The target is an MmcQ/YjbR family DNA-binding protein from Enterococcus, or possibly one domain of it: MSTVKRISEIEQRIQSFMDYGGTLPGAKSYYRVDWDTNYFEVAGKMFGMLSVQGSLSAIITLKNLPEKNEELREVYPGTVIPGYYANKTHWNSIYLQTTAFSDEGICQLILDSYQLVVAKLTKKHSKHYFLKGRV

The starting design is an 84-residue, three-helix minibinder: SREEQEAKLEFIERMARVIEELLSGKKSRAETIRTARDVLSMLGYAADDFEDMADASALLERVERNYEPLKREERRLRRELRRQ

Predicted starting complex, target first:
């Protein structure tokens, strides 16, 4: 019984999350040279970043409401950390080596981040880009 | 923990590199605006204040204010990790 994932499992996790994020309506997932990281976007707005290489320090960084981010850090201490450097950040990072957080749970957080970004687009751009797909 | 500090340092180093590139003027105007918004969002600024801002100079001024504090934190973390 392992408390951390093997490197090959982390690499599979990275690919699975890249695939999942890219299936969301209007979303793209790809390597972004300027950040040197895997990048999730919808309509040119970032909703996540994901480590490129499988390693014990590999993370996924996702947006959520500040109070939800605080709750996640309390529930998953040592696994979920602040996304960085400003107090009150809208971003958390999750270590991909963890066995405490399921793939399905992380995929839900990817979806949550996407939905926060889309909701802001819907408020501003719904008149011109009325959603034709499922969102 | 050491692992948390290593992940934090890696992110700070990446952020600092992106900010340096922004300030160097190498990116197009559109790329500058997009990337500066990304930086401010990751630093915890309220997205509503800048997500629709199209003024690259104003965005860069906000980004630039964060550069020196970020570099100080980077150096601090490096020193701490080397002592461990």
């Amino acid at each position: 019984m392992s408390t951390v994932k093997r490197i090959s499992e982390i690499e599979q996790r990275i690919q699975s999350f890249m695939d999942y994020g890219g299936t969301l309506p209007g979303a793209k997932s790809y390597y972004r040279v300027d950040w040197d990281t895997n990048y999730f976007e919808v309509a040119g707005k970032m909703f996540g970043m994901l480590s490129v290489q499988g390693s014990l320090s590999a993370i996924i960084t996702l947006k959520n409401l500040p109070e939800k981010n605080e709750e996640l850090r309390e529930v998953y201490p040592g696994t979920v950390i602040p996304g960085y450097y400003a107090n009150k950040t809208h971003w958390n990072s999750i270590y991909l080596q963890t066995t405490a957080f399921s793939d399905e749970g992380i995929c839900q957080l990817i979806l949550d981040s996407y939905q926060l970004v889309v909701a802001k687009l819907t408020k501003k751009h719904s008149k011109h880009y009325f959603l034709k797909g499922r969102v | 923990s050491r692992e948390e500090q290593e992940a934090k340092l890696e992110f700070i180093e990446r952020m600092a590199r992106v900010i340096e590139e922004l300030l160097s003027g190498k990116k197009s105007r559109a790329e500058t605006i997009r990337t500066a918004r990304d930086v401010l969002s990751m630093l915890g600024y309220a997205a509503d204040d800048f997500e629709d801002m199209a003024d690259a100079s104003a965005l860069l001024e906000r980004v630039e204010r964060n550069y020196e504090p970020l570099k100080r934190e980077e150096r601090r973390l490096r020193r701490e990790l080397r002592r461990q």

The site spans the target's strands and loops, plus a few helical positions. It offers aromatic and greasy side chains (W35, Y39, M46, M49, Y84, Y85, W91, Y95) alongside charged ones (R32, D34, D36, E41, K45, K120). All structures here are models, and every effect on binding is a prediction drawn from them, with nothing measured. Each mutant is built on the current lead, initially the starting design, and compared with it.

## Mutant 1: R14Q, V18N, R34M

In the binder's first helix, R14 hydrogen-bonds to the backbone of target W35, and V18 packs against that tryptophan. In helix 2, R34 hydrogen-bonds to target Y30 and forms a salt bridge with target E41.

The predicted call is much weaker binding, so the edits are dropped. The model cannot place this mutant reliably. Losing both charges and putting a polar group beside the tryptophan could each hurt, but their shares cannot be separated.

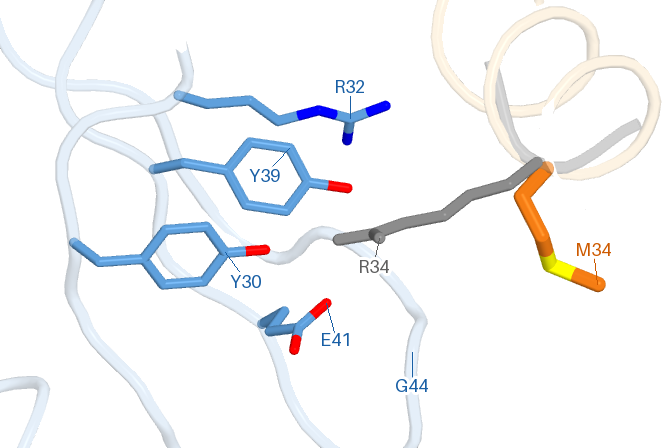
R34M near target Y30, R32 and E41, with the mutant overlaid on the earlier pose (old side chain gray, new orange, target residues blue). The close-ups each come from a single predicted structure, whose polar contacts are dashed; the text counts only contacts that most of the models share.

## Mutant 2: K8M

Binder K8, in helix 1, lies against target Y84. Under K8M, predicted affinity holds steady, and the lead stays.

The methionine rests on neighboring target Y85 instead, and binder S41 loses a hydrogen bond to target W91. Lysine's charge appears dispensable here.

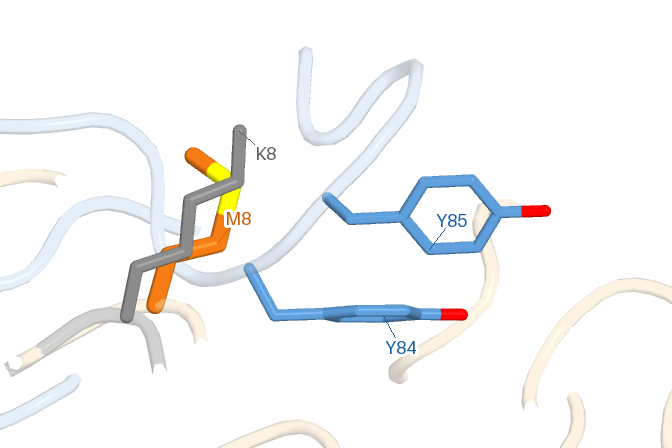
K8M beside target Y84 and Y85.

## Mutant 3: E6A, K8A, R14K

All three edits fall in helix 1. Binder E6 has no stable target contact, K8 touches target Y84, and R14 reaches target W35 and T37.

Their combined effect on modeled binding is positive, making this the current lead. A8 still touches Y84, while K14 now hydrogen-bonds to the backbone of target D36. Binder M42 gains a backbone bond to target N87, though binder S41 loses its bonds to target W91. Alanine may steady the helix, but no single edit can take the credit.

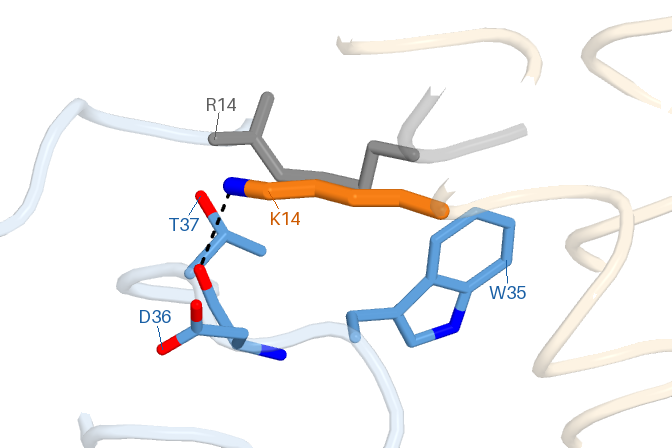
R14K beside target W35, D36 and T37.

## Mutant 4: M42L, A47V

Binder M42, in helix 2, packs against target M46 and makes backbone bonds to target A86 and N87. Loop residue A47 has no lasting contact.

This mutant is predicted to outperform the current lead and replaces it. L42 nestles among target W35, M46, M49 and W91, while V47 stays clear of the target. Some helix 1 contacts with target Y84 and Y85 fade. Leucine plausibly fills the greasy pocket better, although the valine may contribute indirectly.

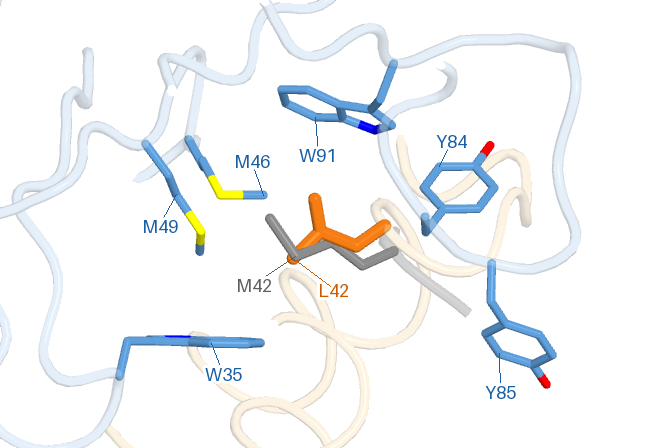
M42L among target W35, M46, M49 and W91.

## Mutant 5: E4A

Near the start of helix 1, binder E4 leans on target I81. With E4A, the computed binding call is unchanged, and the edit is left behind.

Alanine keeps that contact and adds a backbone hydrogen bond to target Y95, while binder I12 and L70 slip off target Y85. The acidic side chain seems to matter little.

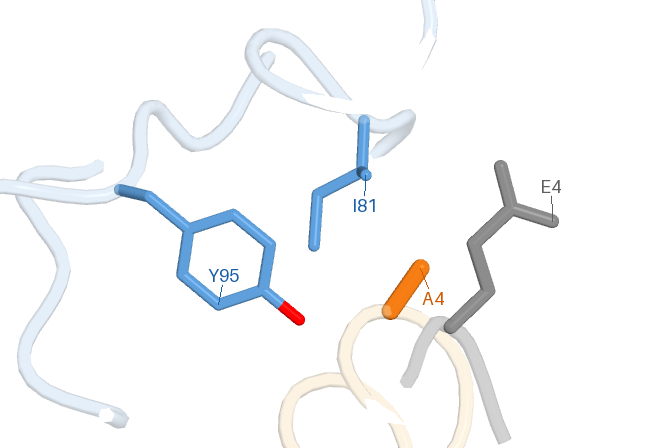
E4A beside target I81 and Y95.

## Mutant 6: A46D

Binder A46 sits in the loop after helix 2, without a regular target partner. Under A46D, expected affinity stays level, so the lead stands.

D46 forms a salt bridge with target K120, and binder D48 gains one with target K45. Such exposed pairs may barely repay the cost of shedding water.

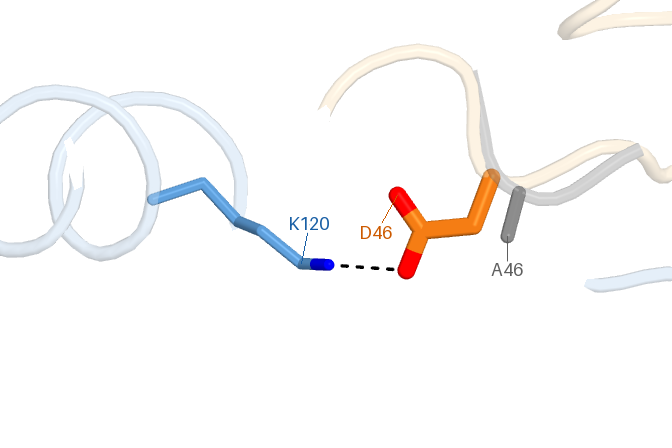
A46D beside target K120.

## Mutant 7: F11N, E51G

Binder F11, in helix 1, packs against target Y84, and loop residue E51 pairs with target K45. The predicted effect of F11N with E51G is neutral, and neither is kept.

N11 still touches Y84 and adds a hydrogen bond to the backbone of target G83, while G51 gives up the salt bridge. Either both edits are mild or they offset each other.

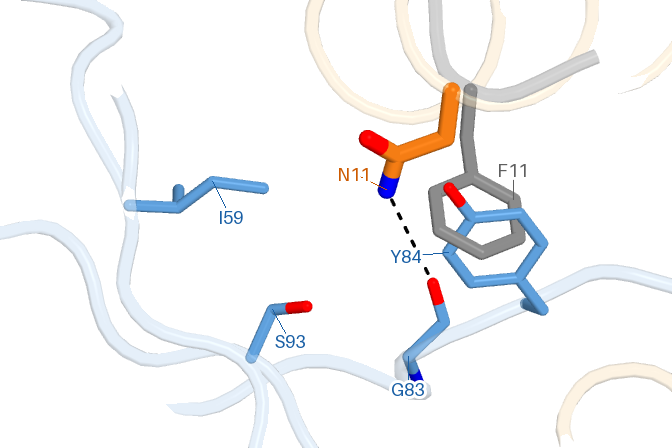
F11N near target G83 and Y84.

## Mutant 8: V39A

Binder V39, in helix 2, presses against target W35. The V39A mutant is predicted to underperform the current lead and is set aside.

Alanine still reaches the tryptophan, but its lone methyl group probably covers less of the ring.

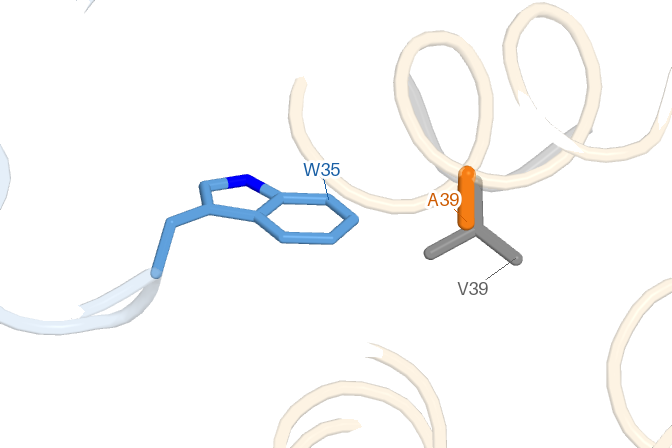
V39A beside target W35.

## Mutant 9: D38E

Binder D38, in helix 2, forms a salt bridge with target R32, hydrogen-bonds to target Y39, and packs against target W35, Y39 and M46.

The modeled verdict on D38E is improved binding, and it becomes the current lead. Glutamate keeps those contacts and adds a hydrogen bond to W35, while binder K14 settles against target D36. The extra methylene likely lets the same charge reach its partners more comfortably.

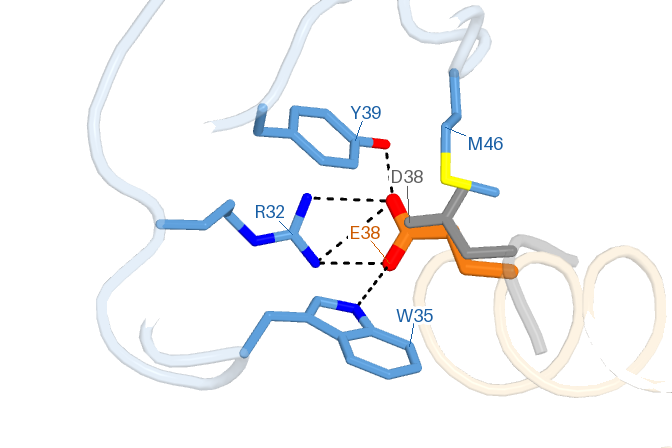
D38E among target R32, W35, Y39 and M46.

## Mutant 10: L70A

Binder L70, in helix 3, touches target Y85. Under L70A, predicted affinity falls sharply, so leucine stays.

Alanine still meets Y85, and binder F11 picks up target M49. The losses lie elsewhere: binder K27, R34 and E38 lose polar bonds to target D34, Y30 and W35, respectively. Leucine may help hold the binder's helices in position.

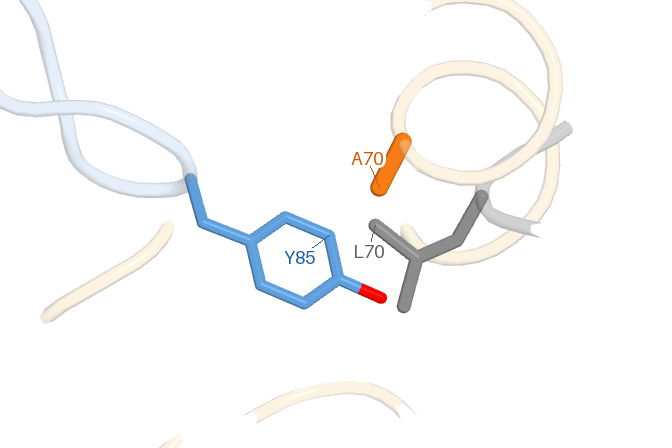
L70A beside target Y85.

## Mutant 11: I12V

Binder I12, in helix 1, rests against target Y85. The computed effect of I12V on binding is positive, and this mutant takes over as the current lead.

The smaller valine makes no consistent target contact, and nothing new appears elsewhere. The contacts do not explain the gain.

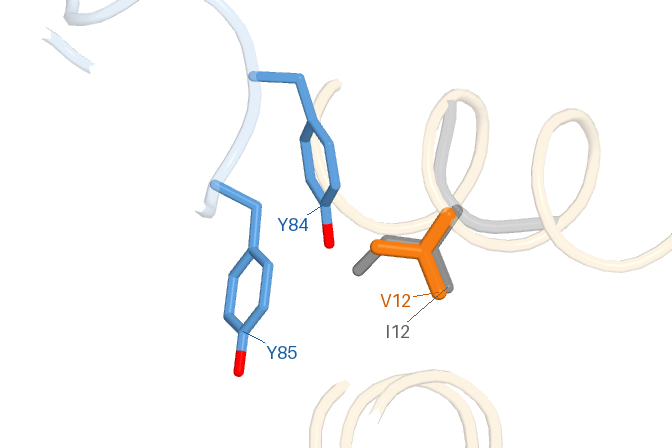
I12V near target Y84 and Y85.

## Mutant 12: L42V, L43F

In helix 2, binder L42 sits among target W35, M46, M49 and W91, while L43 touches target A86. This mutant is predicted to fall far short of the current lead and is discarded.

V42 no longer reaches W91, and F43 only grazes target A86 and N87. Binder E38 loses target M46, though binder K14 gains a salt bridge with target D36. Valine may underfill the pocket, or phenylalanine may fit poorly next door.

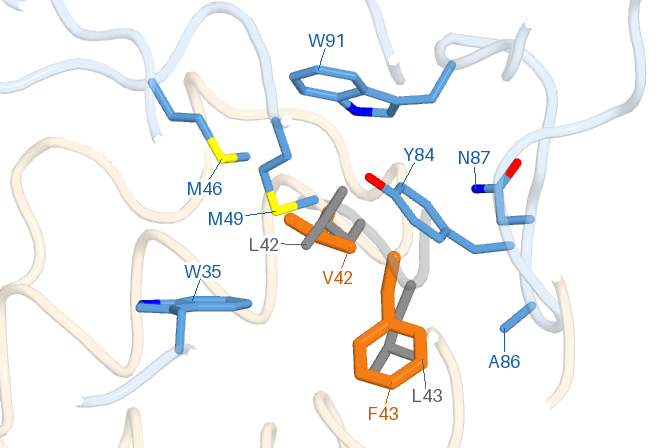
L42V and L43F near target W35, M46, M49, A86, N87 and W91.

## Mutant 13: D49G, F50Y, L70A

In the binder's loop, D49 brushes target K120 and F50 has no stable target contact. In this lead, L70 in helix 3 has none either.

The predicted call is greatly weakened binding, and the lead is retained. G49 and Y50 stay off the target, while A70 packs against target Y84 and Y85 and makes a backbone bond to the latter. Binder R34 again loses target Y30, and binder E38 stops packing on target Y39. L70A is the main suspect, since it was costly alone.

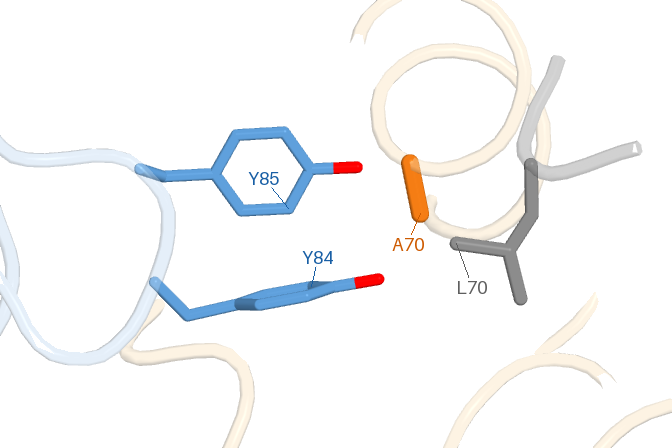
L70A beside target Y84 and Y85.

## Mutant 14: E51D

Binder loop residue E51 has no persistent target partner in the current lead. Under E51D, modeled affinity hardly moves, so the edit is not adopted.

Aspartate just skims target K45. Side-chain length seems unimportant at this edge of the interface.

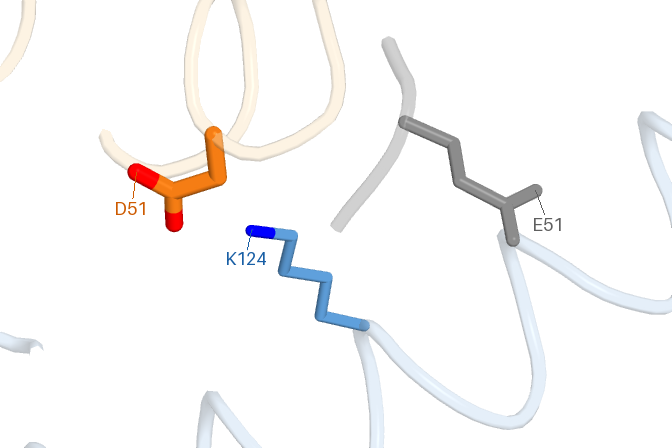
E51D near target K124, with the old binder overlaid on the new pose.

## Mutant 15: E4P

Binder E4 now packs against target Y95 and shares a backbone hydrogen bond with it. The expected effect of E4P on binding is strongly negative, and glutamate stays.

Proline keeps the packing but loses the bond, and binder E38 stops packing against target W35. Since alanine was tolerated, the likely problem is the backbone: proline has no amide hydrogen and may distort the start of the helix.

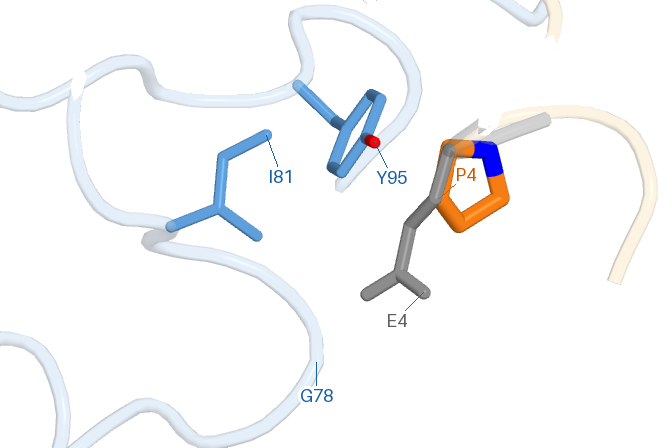
E4P near target G78, I81 and Y95.

## Mutant 16: A16V, R62M

Neither binder A16, in helix 1, nor R62, in helix 3, is in regular contact with the target. The mutant is predicted to perform like the current lead, which remains in place.

The new side chains also stay off the target, which probably explains the indifference.

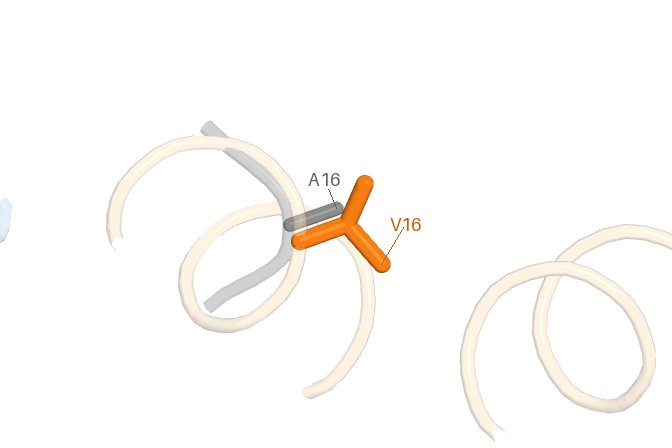
A16V, with no target residue close enough to show.

## Mutant 17: F50Y

Binder loop residue F50 makes no sustained target contact. For F50Y alone, the computed call is unchanged binding, and it is not carried forward.

Tyrosine finds no partner either, though binder R17 gains a salt bridge with target D36. This suggests that mutant 13 suffered from its other edits.

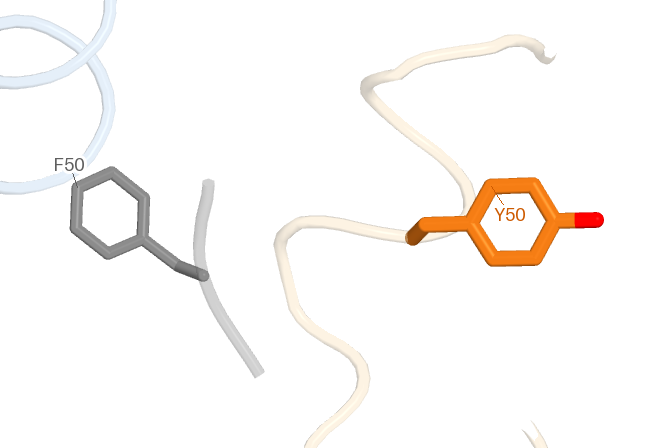
F50Y, with the old binder overlaid on the new pose and no target residue close enough to show.

## Mutant 18: E38D

Binder E38 pairs with target R32, hydrogen-bonds to target W35 and Y39, and packs against both rings and target M46. Under E38D, predicted affinity drops steeply, so glutamate is kept.

Aspartate holds R32, Y39 and M46 but loses W35 entirely. Binder E3 and E4 also let go of target L56 and Y95. As in mutant 9, reach appears to matter even when charge is the same.

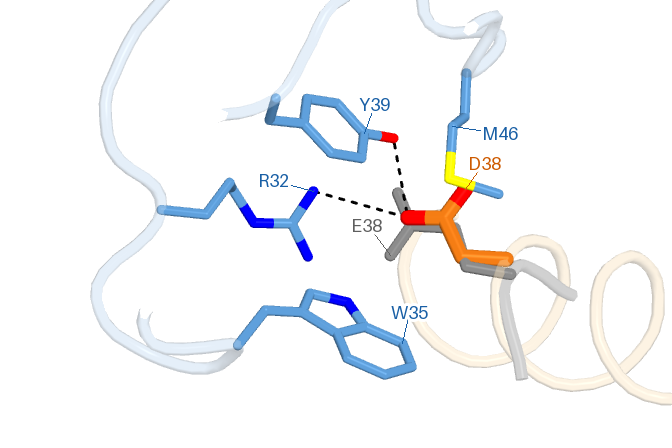
E38D among target R32, W35, Y39 and M46.

## Mutant 19: F11I, K27I

Binder F11 packs against target M49 and Y84, and loop residue K27 forms a salt bridge with target D34. The modeled effect of these edits is strongly negative, and both are dropped.

I11 touches target I59 instead, I27 loses the target, and binder E3 and A7 gain contacts with target Y95. Asparagine at position 11 was tolerated in mutant 7, so losing the ring is an incomplete explanation. Isoleucine's branched shape, the missing salt bridge, or both may be responsible.

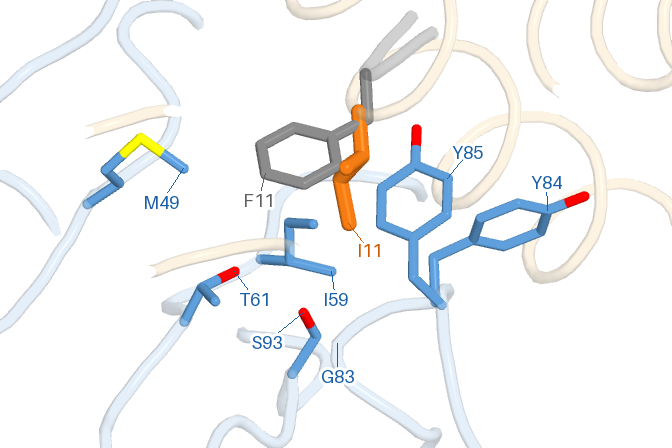
F11I near target M49, I59 and Y84.

## What this target wants

The best design is mutant 11, which carries E6A, K8A, I12V, R14K, D38E, M42L and A47V: SREEQAAALEFVEKMARVIEELLSGKKSRAETIRTAREVLSLLGYAVDDFEDMADASALLERVERNYEPLKREERRLRRELRRQ

It is predicted to bind far better than the starting design, with a confidently modeled interface.

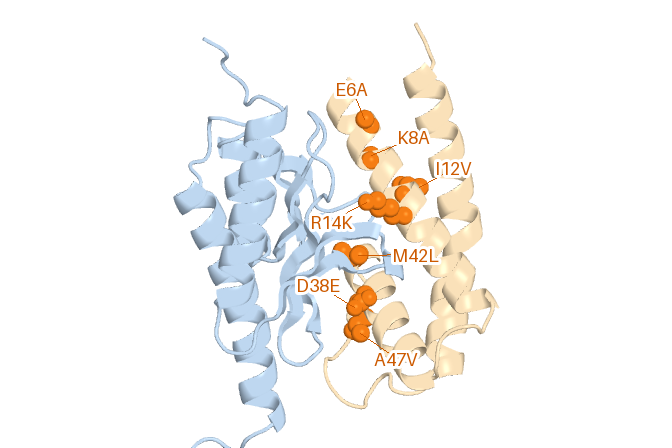
The final complex, with the target pale blue, the binder pale orange, and side chains that differ from the start as orange spheres.

The predictions favor a binder that surrounds target W35. Binder M15, V18, V39 and L42 supply the greasy surface, with valine preferred over alanine at 39. Leucine at 42 also reaches target M46, M49 and W91, though it was never tested alone. The clearest preference is for glutamate at binder position 38, long enough to link target R32, W35 and Y39.

Around that center, the favored design keeps positive side chains: binder K14 at target D36, K27 at target D34, and R34 at target Y30 and E41. These were only changed in combination, so their individual worth is uncertain. Binder A8 and F11 cover target Y84, while valine is favored over isoleucine at 12 and leucine over alanine at 70, despite neither touching the target steadily in the final model.

The models argue against proline at binder position 4, shorter side chains at 38, 39 or 70, and the pairs L42V with L43F and F11I with K27I. Extra salt bridges from the loop after helix 2 bring no predicted gain, so the predictions favor a close fit around W35 over more contacts at the rim.